The target was a phage transcriptional regulator of the ArpU family from Carnobacterium, or possibly one domain of it. The site was a stretch of helix and loop toward its C-terminal end, where aromatic side chains lay among acidic and small polar ones.

Target sequence: MVTLFDEINKEKTKIAAEEVLMQYRKLKMISKREIQKRMINTYNRSSSDEESDITKRKVSAKIYAEEETERIERAVESIPNEKQRMVIEERYLKGFEKYDSECSFNLDMPTSSYSNYKAAGLIAVAWALGCEEY

Starting design, a 77-residue minibinder: SDNLTARQYFDLAMPLIAKIRGLAPDNPGVQDYLDRIQPKAEEGLRKDNAAYARVTLDQLKMLEGEVIAENARKAAQ

Modelled complex:
């Protein structure tokens, strides 16, 4: 039975936060696309509407990716504990996608410390992202 | 126990590295990571630093679990 004061479901909350964070690297690549390449392609298709070569379709994808990556970055920056923030950044934002074991290794953290900071960091970022589960 | 010698941790780490190479032979990310962690396992022995060697072994155990879980997930798709 769910009451007004029920705590969040930590396991579901961590899963929800991870699903958002796992999109970051792909979205960051999309956010960095050159608009000029799209302008050239669109210009070649419609010479009468040169300015329309930056269409809502393709510009919208870039804008969405810019907005979502900024939202994720702000949420991660808002994590008050430095170690939790470092773990979330290493696992989900920095470099190529890598396993937790490599992240633990790169941060020179014992695995137990890494796992504890990650779990807490996911909860913290979930609150900032608004994806907590009950 | 956390009181094994650096040699003993190393002797556990090296077969585990070989095992994991076999679990993900076509995964260049895993192979590259193993190439990076193997010198750390050797460093733990060279420095006779059991605590450092233990951390390396624990990281390898975590990687083994992750690779096994990923293989199981891919097989289920």
């Amino acid at each position: 039975m769910v009451t007004l004061f029920d705590e969040i479901n930590k396991e579901k909350t961590k899963i929800a936060a991870e699903e958002v964070l796992m999109q970051y690297r792909k979205l960051k690549m999309i956010s960095k696309r050159e608009i000029q390449k799209r302008m050239i392609n669109t210009y070649n298709r419609s010479s009468s509407d040169e300015e329309s070569d930056i269409t809502k379709r393709k510009v919208s994808a870039k804008i969405y990716a810019e907005e979502e990556t900024e939202r994720i970055e702000r949420a991660v920056e808002s994590i008050p504990n430095e170690k939790q923030r470092m773990v979330i950044e290493e696992r989900y934002l920095k470099g190529f996608e890598k396993y937790d074991s490599e992240c633990s290794f790169n941060l020179d953290m014992p695995t137990s410390s890494y796992s504890n900071y990650k779990a807490a960091g996911l909860i913290a970022v979930a609150w900032a992202l608004g994806c907590e589960e009950y | 126990s956390d009181n094994l010698t650096a040699r003993q941790y190393f002797d556990l780490a090296m077969p585990l590295i070989a095992k994991i190479r076999g679990l993900a032979p076509d995964n260049p990310g895993v192979q590259d990571y193993l190439d990076r962690i193997q010198p750390k396992a050797e460093e733990g022995l060279r420095k006779d630093n059991a605590a450092y060697a233990r951390v390396t072994l624990d990281q390898l155990k975590m990687l083994e679990g992750e690779v096994i879980a990923e293989n199981a997930r891919k097989a289920a798709q």

All structures and outcomes here were computed predictions, not measurements.

The site ran from Tyr99 to Ser115 of the target, and every residue named below with a lower number belongs to the binder. In the starting design, the binder's second helix lay along target Ser101, Glu102, Phe105 and Asn106. Its third helix reached from the target's loop residues Met109 and Pro110, past Ser104 and Thr111, to Tyr99 and Asp100. Each edit was made on the current lead, the best design up to that point, and compared with it.

## Trial 1: Glu70Arg

Glu70, on the binder's third helix, only grazed target Tyr99 and was changed to arginine. The variant seemed, in the prediction, to bind less strongly than the current lead and was dropped. It could not be placed on the target with confidence. The edit reversed a charge, but so faint an original contact did not explain the loss.

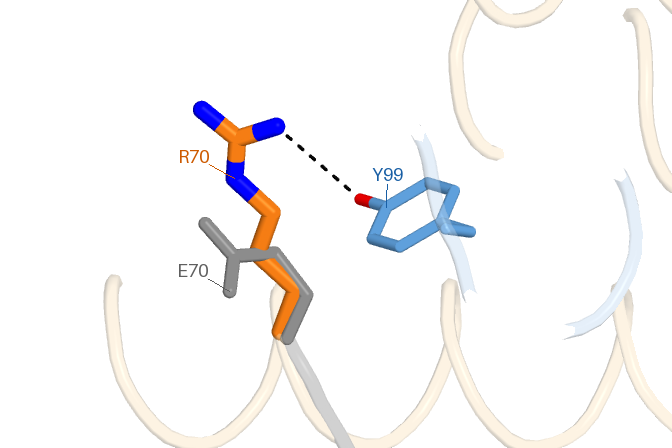
Glu70Arg beside target Tyr99, with the old side chain in gray, the new one in orange and the target in blue. Dashes in these pictures mark polar contacts in a single prediction; the discussion ignores those that don't recur across predictions.

## Trial 2: Glu70Gln

The same Glu70, at the edge of target Tyr99, became glutamine. Bearing this substitution, the binder was predicted to bind far less strongly, and the glutamate stayed. Again no reliable binding arrangement emerged. Glutamine keeps the shape of glutamate without its charge, so both edits suggested that the starting design relied on a negative charge here, although no contact showed why.

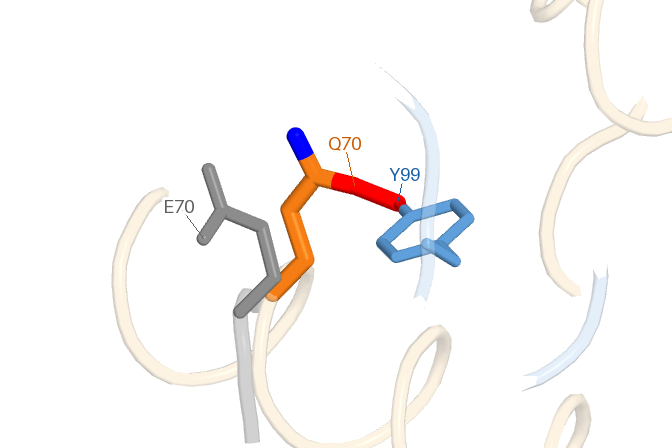
Glu70Gln, shown with target Tyr99.

## Trial 3: Glu66Asp

Glu66, on the third helix, was shortened to aspartate. It had rested against target Tyr99 and Asp100, despite the like charge of the latter, and hydrogen-bonded to the backbone of Asp100 and Ser101 and to the Ser101 side chain. With this edit, binding was expected to fall steeply relative to the current lead, which was retained. The modelled complex was too uncertain to show new contacts. Aspartate has the same charge but is one methylene shorter, so it probably could not reach the same hydrogen-bond donors.

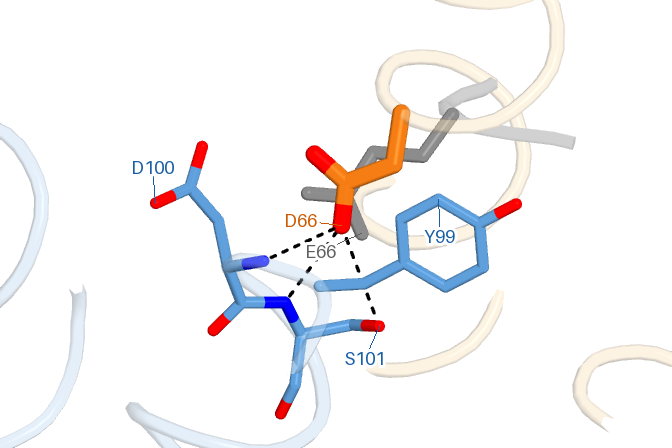
Glu66Asp, with target Tyr99, Asp100 and Ser101.

## Trial 4: Gln59Met

Methionine replaced Gln59, a third-helix residue that hydrogen-bonded to target Ser104 and the backbone of Met109 while lying against Phe105 and Thr111. Predicted binding went sharply down against the current lead, and the edit was discarded. The variant had no well-defined position on the target. Methionine is similar in length to glutamine but lacks the amide, which suggested that filling this space was not enough without the hydrogen bonds.

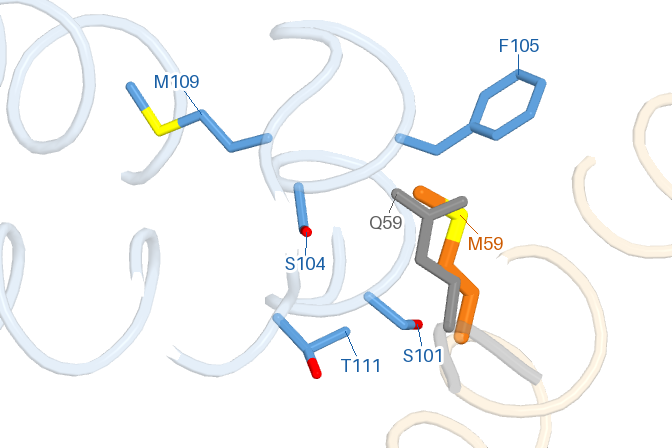
Gln59Met among target Ser101, Ser104, Phe105, Met109 and Thr111.

## Trial 5: Glu66Trp

Glu66, with its hydrogen bonds to target Asp100 and Ser101 and its contact with Tyr99, was changed to tryptophan. It appeared from the prediction that this variant bound much less strongly than the current lead, so it was set aside. No trustworthy complex was obtained. An indole ring could in principle stack on a tyrosine, but it cannot accept hydrogen bonds as a carboxylate does, and its bulk may have been hard to fit.

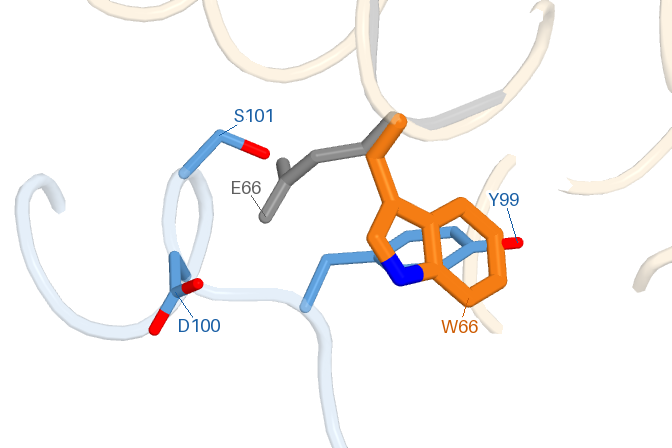
Glu66Trp laid onto the earlier design's pose, with target Tyr99, Asp100 and Ser101.

## Trial 6: Met62Ile

Met62, on the third helix, nestled against target Asp100, Ser101 and Thr111 and was exchanged for isoleucine. With this substitution the binder was computed to bind far more weakly, and methionine was kept. The variant's placement was uncertain. Both residues are hydrophobic, so the likely difference was shape: isoleucine is shorter and branches near the backbone, whereas methionine can extend and bend to follow a surface.

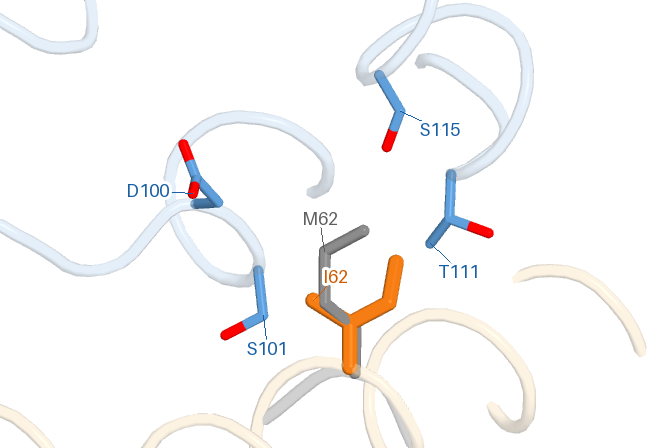
Met62Ile superimposed on the earlier design's pose, with target Asp100, Ser101, Thr111 and Ser115.

## Trial 7: Asn27Asp

Asn27, in a binder loop with no steady contact to the target, became aspartate. For this variant, binding was expected to stay about level with the current lead, and the edit was not carried forward. Asp27 found no lasting partner either, so the added charge was probably too far outside the interface to matter.

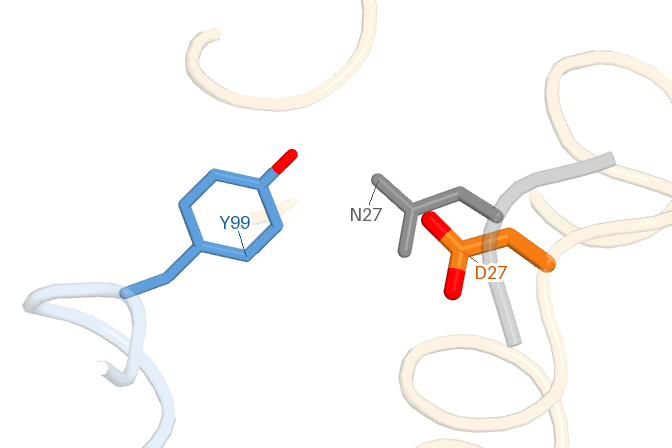
Asn27Asp, with target Tyr99 in view.

## Trial 8: Met62Asn

Asparagine took the place of Met62, which lay against target Asp100, Ser101 and Thr111. Modelled binding was far down on the current lead, which stood unchanged. The prediction did not settle on a dependable complex. Although the neighbouring target residues were polar, a short polar side chain did not stand in for methionine. Together with the isoleucine result, this pointed to a need for length and flexibility.

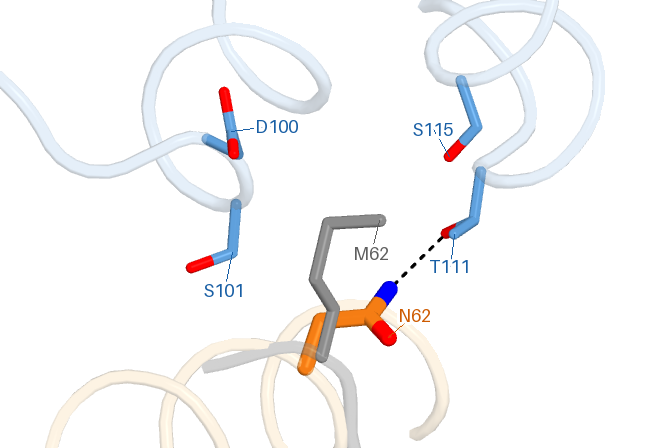
Met62Asn, with target Asp100, Ser101, Thr111 and Ser115.

## Trial 9: Val55Gln

Val55, on the third helix, touched Pro110 in the target's loop and was changed to glutamine. The variant seemed, as modelled, to bind more strongly than the current lead, and it took over that role. Gln55 kept the contact with Pro110 and added a hydrogen bond to target Asp108. The gain probably came from a side chain that could still cover the proline while its amide reached a polar partner unavailable to valine.

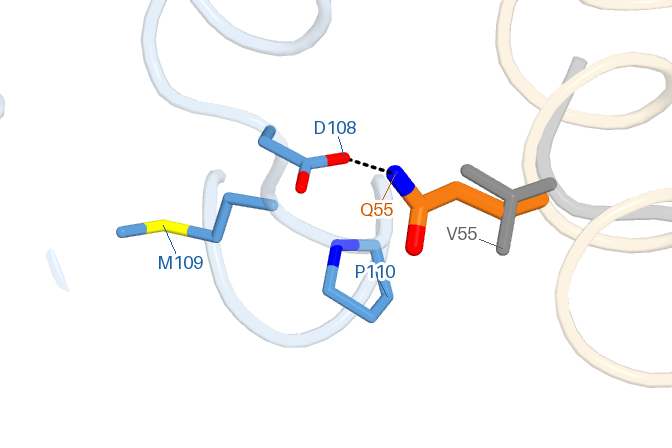
Val55Gln beside target Asp108, Met109 and Pro110.

## Trial 10: Tyr52Lys

Tyr52, about a helical turn from Gln55, only brushed target Asp108 and was replaced by lysine. Carrying this substitution, the binder was predicted to bind far more strongly, and it became the current lead. Lys52 formed a salt bridge with Asp108, while further along the helix Glu66 stopped packing against target Asp100. Pairing a positive charge with the loop's aspartate probably outweighed that loss.

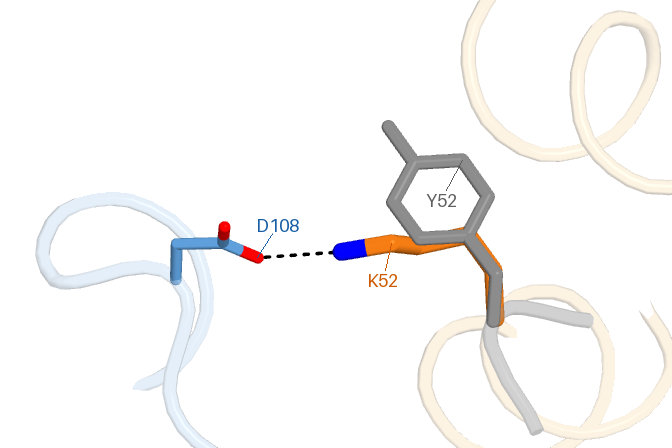
Tyr52Lys, shown with target Asp108.

## Trial 11: Gln55Ser

Gln55 was shortened to serine. In the current lead it hydrogen-bonded to target Asp108 and lay against Met109 and Pro110. Once this edit was made, binding was expected to decrease greatly, so glutamine stayed. Ser55 made no steady contact with the target. The salt bridge from Lys52 to Asp108 also disappeared, as did the packing of Gln59 against target Ser104. Serine was apparently too short to reach the loop, and the wider losses suggested that Gln55 helped hold its neighbours in position.

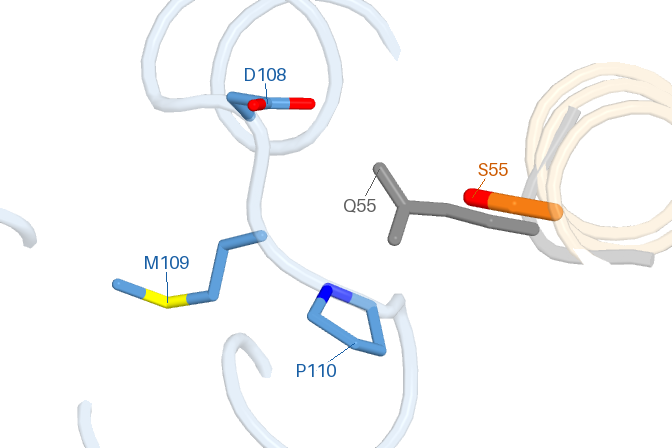
Gln55Ser, with target Asp108, Met109 and Pro110.

## Trial 12: Tyr33Leu

Leucine replaced Tyr33 on the second helix. The tyrosine had hydrogen-bonded to the backbone of target Ser101 and pressed against Ser101, Glu102 and Phe105. Predicted binding went up, and the variant became the current lead. Leu33 retained only the contact with Glu102, so the contacts alone did not explain the gain. The smaller side chain may have let the surrounding interface settle more comfortably.

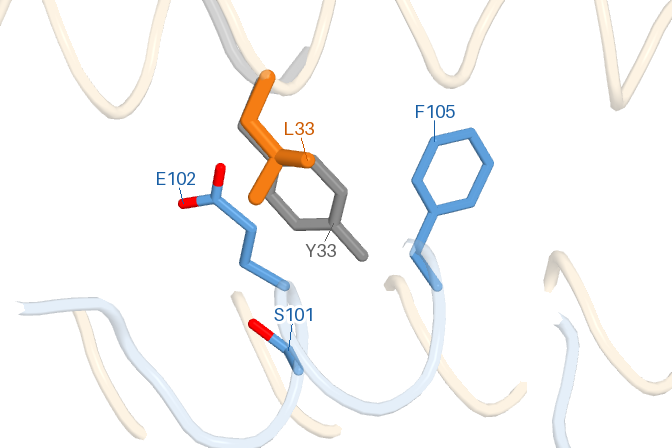
Tyr33Leu, with target Ser101, Glu102 and Phe105.

## Trial 13: Arg46Lys

Arg46, a second-helix residue with no persistent target contact, became lysine. The variant appeared in the prediction to bind about as strongly as the current lead and was not adopted. Lys46 did not engage the target either, and exchanging one positive residue for another away from the site presumably changed little.

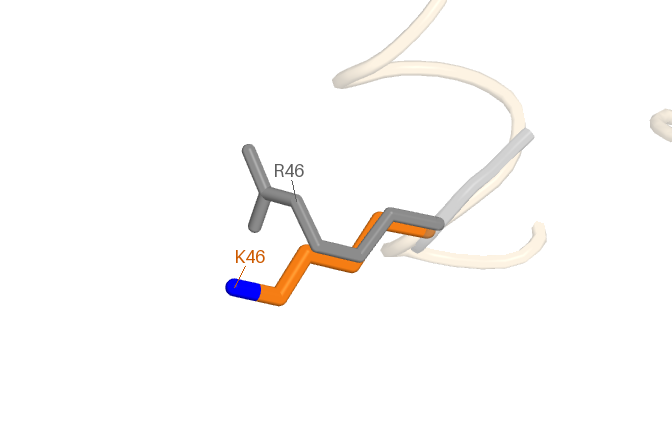
Arg46Lys, with no target residue near enough to be drawn.

## Trial 14: Gly22Pro

Gly22, in the first helix and without steady contact to the target, was changed to proline. With this substitution, the binder's computed binding strength was essentially unchanged, and glycine was kept. Pro22 also stayed clear of the target. Elsewhere, Leu33 gained packing against target Phe105 and Glu66 against Ser101, but these shifts were apparently too minor to alter the outcome.

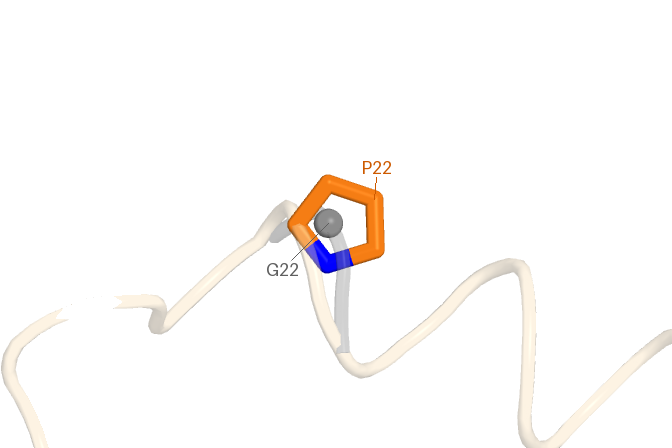
Gly22Pro, with no target residue close enough to appear.

## Trial 15: Arg36Tyr

Tyrosine was substituted for Arg36 on the second helix. The arginine had formed a salt bridge with target Glu102, lain against Phe105 and hydrogen-bonded to Asn106. For this variant, binding was expected to decrease relative to the current lead, and the edit was dropped. Tyr36 kept the Phe105 contact but lost the polar interactions. Binder Val30 gained packing against target Tyr99, and Glu70 a hydrogen bond to it, but these seemingly did not make up for the loss of arginine's charged tip.

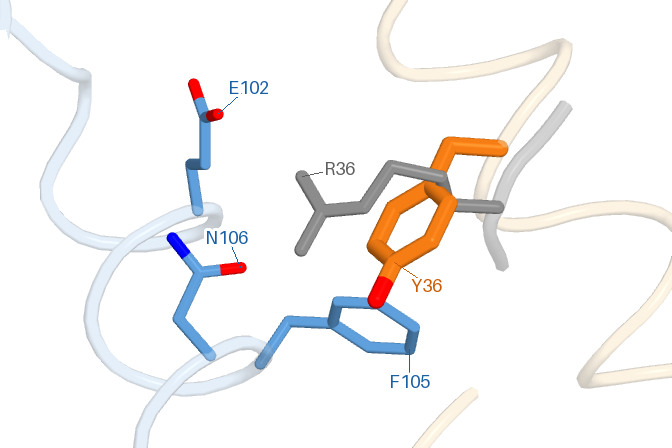
Arg36Tyr beside target Glu102, Phe105 and Asn106.

## Trial 16: Glu70Arg

Glu70, still only skimming target Tyr99, was again changed to arginine, now in a design carrying Leu33, Lys52 and Gln55. Predicted binding was roughly flat against the current lead, which stayed in place. Arg70 touched Tyr99 just as lightly. The same edit had been unfavorable in the starting design, so a better-anchored interface may have made this peripheral position more tolerant.

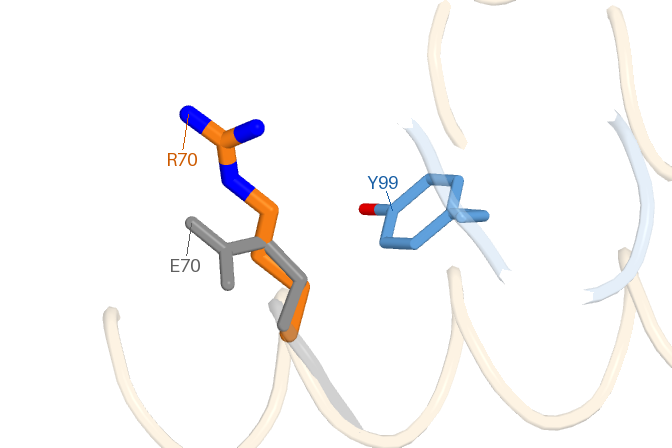
Glu70Arg, shown with target Tyr99.

## Trial 17: Glu66Tyr

Glu66, which still lay against target Tyr99 and hydrogen-bonded to Asp100 and Ser101, became tyrosine. The modelled variant seemed to bind far less strongly than the current lead and was discarded. Tyr66 kept the contact with Tyr99, and binder Val30 gained one, but the glutamate's hydrogen bonds were gone. Relieving the like-charge pairing with Asp100 evidently did not compensate. The aspartate, tryptophan and tyrosine results all fitted a need for a hydrogen-bond acceptor at the reach of glutamate.

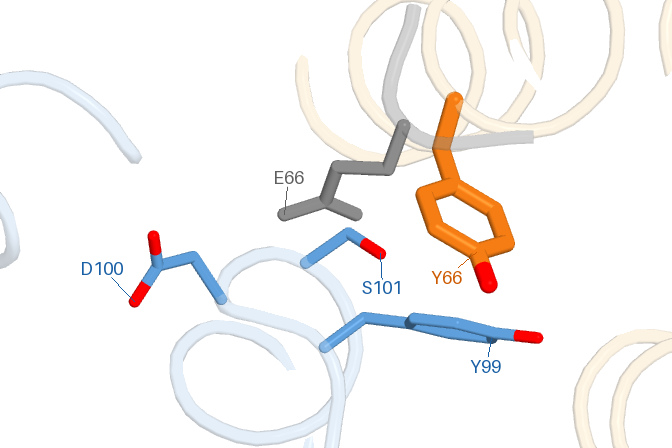
Glu66Tyr, with target Tyr99, Asp100 and Ser101.

## The final design

The best design overall carried Tyr33Leu, Tyr52Lys and Val55Gln. It was predicted to bind far more strongly than the starting design, and its interface was modelled with confidence.

Final sequence: SDNLTARQYFDLAMPLIAKIRGLAPDNPGVQDLLDRIQPKAEEGLRKDNAAKARQTLDQLKMLEGEVIAENARKAAQ

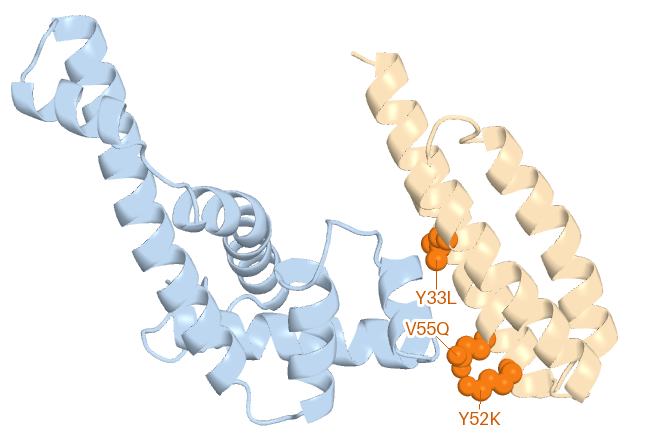
The whole final complex, with the target in pale blue, the binder in pale orange and the side chains that differ from the start as orange spheres.

## What the target wanted from a binder

The predictions favored long side chains with well-matched ends along the binder's third helix. Glu66 supplied a carboxylate to the target's backbone at Asp100 and Ser101, Met62 a flexible nonpolar chain against Asp100, Ser101 and Thr111, and Gln59 an amide for Ser104 and the Met109 backbone. At the target's loop, they favored a positive charge at binder position 52 to pair with Asp108, and a glutamine at 55 to bond to the same aspartate while covering Met109 and Pro110.

On the second helix, the predictions favored arginine at 36, spanning target Glu102, Phe105 and Asn106, and leucine over tyrosine at 33. Binder Ile37 and Lys40 against Phe105, and Leu63 against Tyr99, completed the interface but were not varied. The edits at 22, 27 and 46 made little difference.

The changes to avoid, by these predictions, were shortening the side chains at 55, 62 or 66, removing the amide at 59, and trading the charged groups at 36 or 66 for aromatic rings. Glutamate was the safest residue tried at 70, although arginine was tolerated in the final background.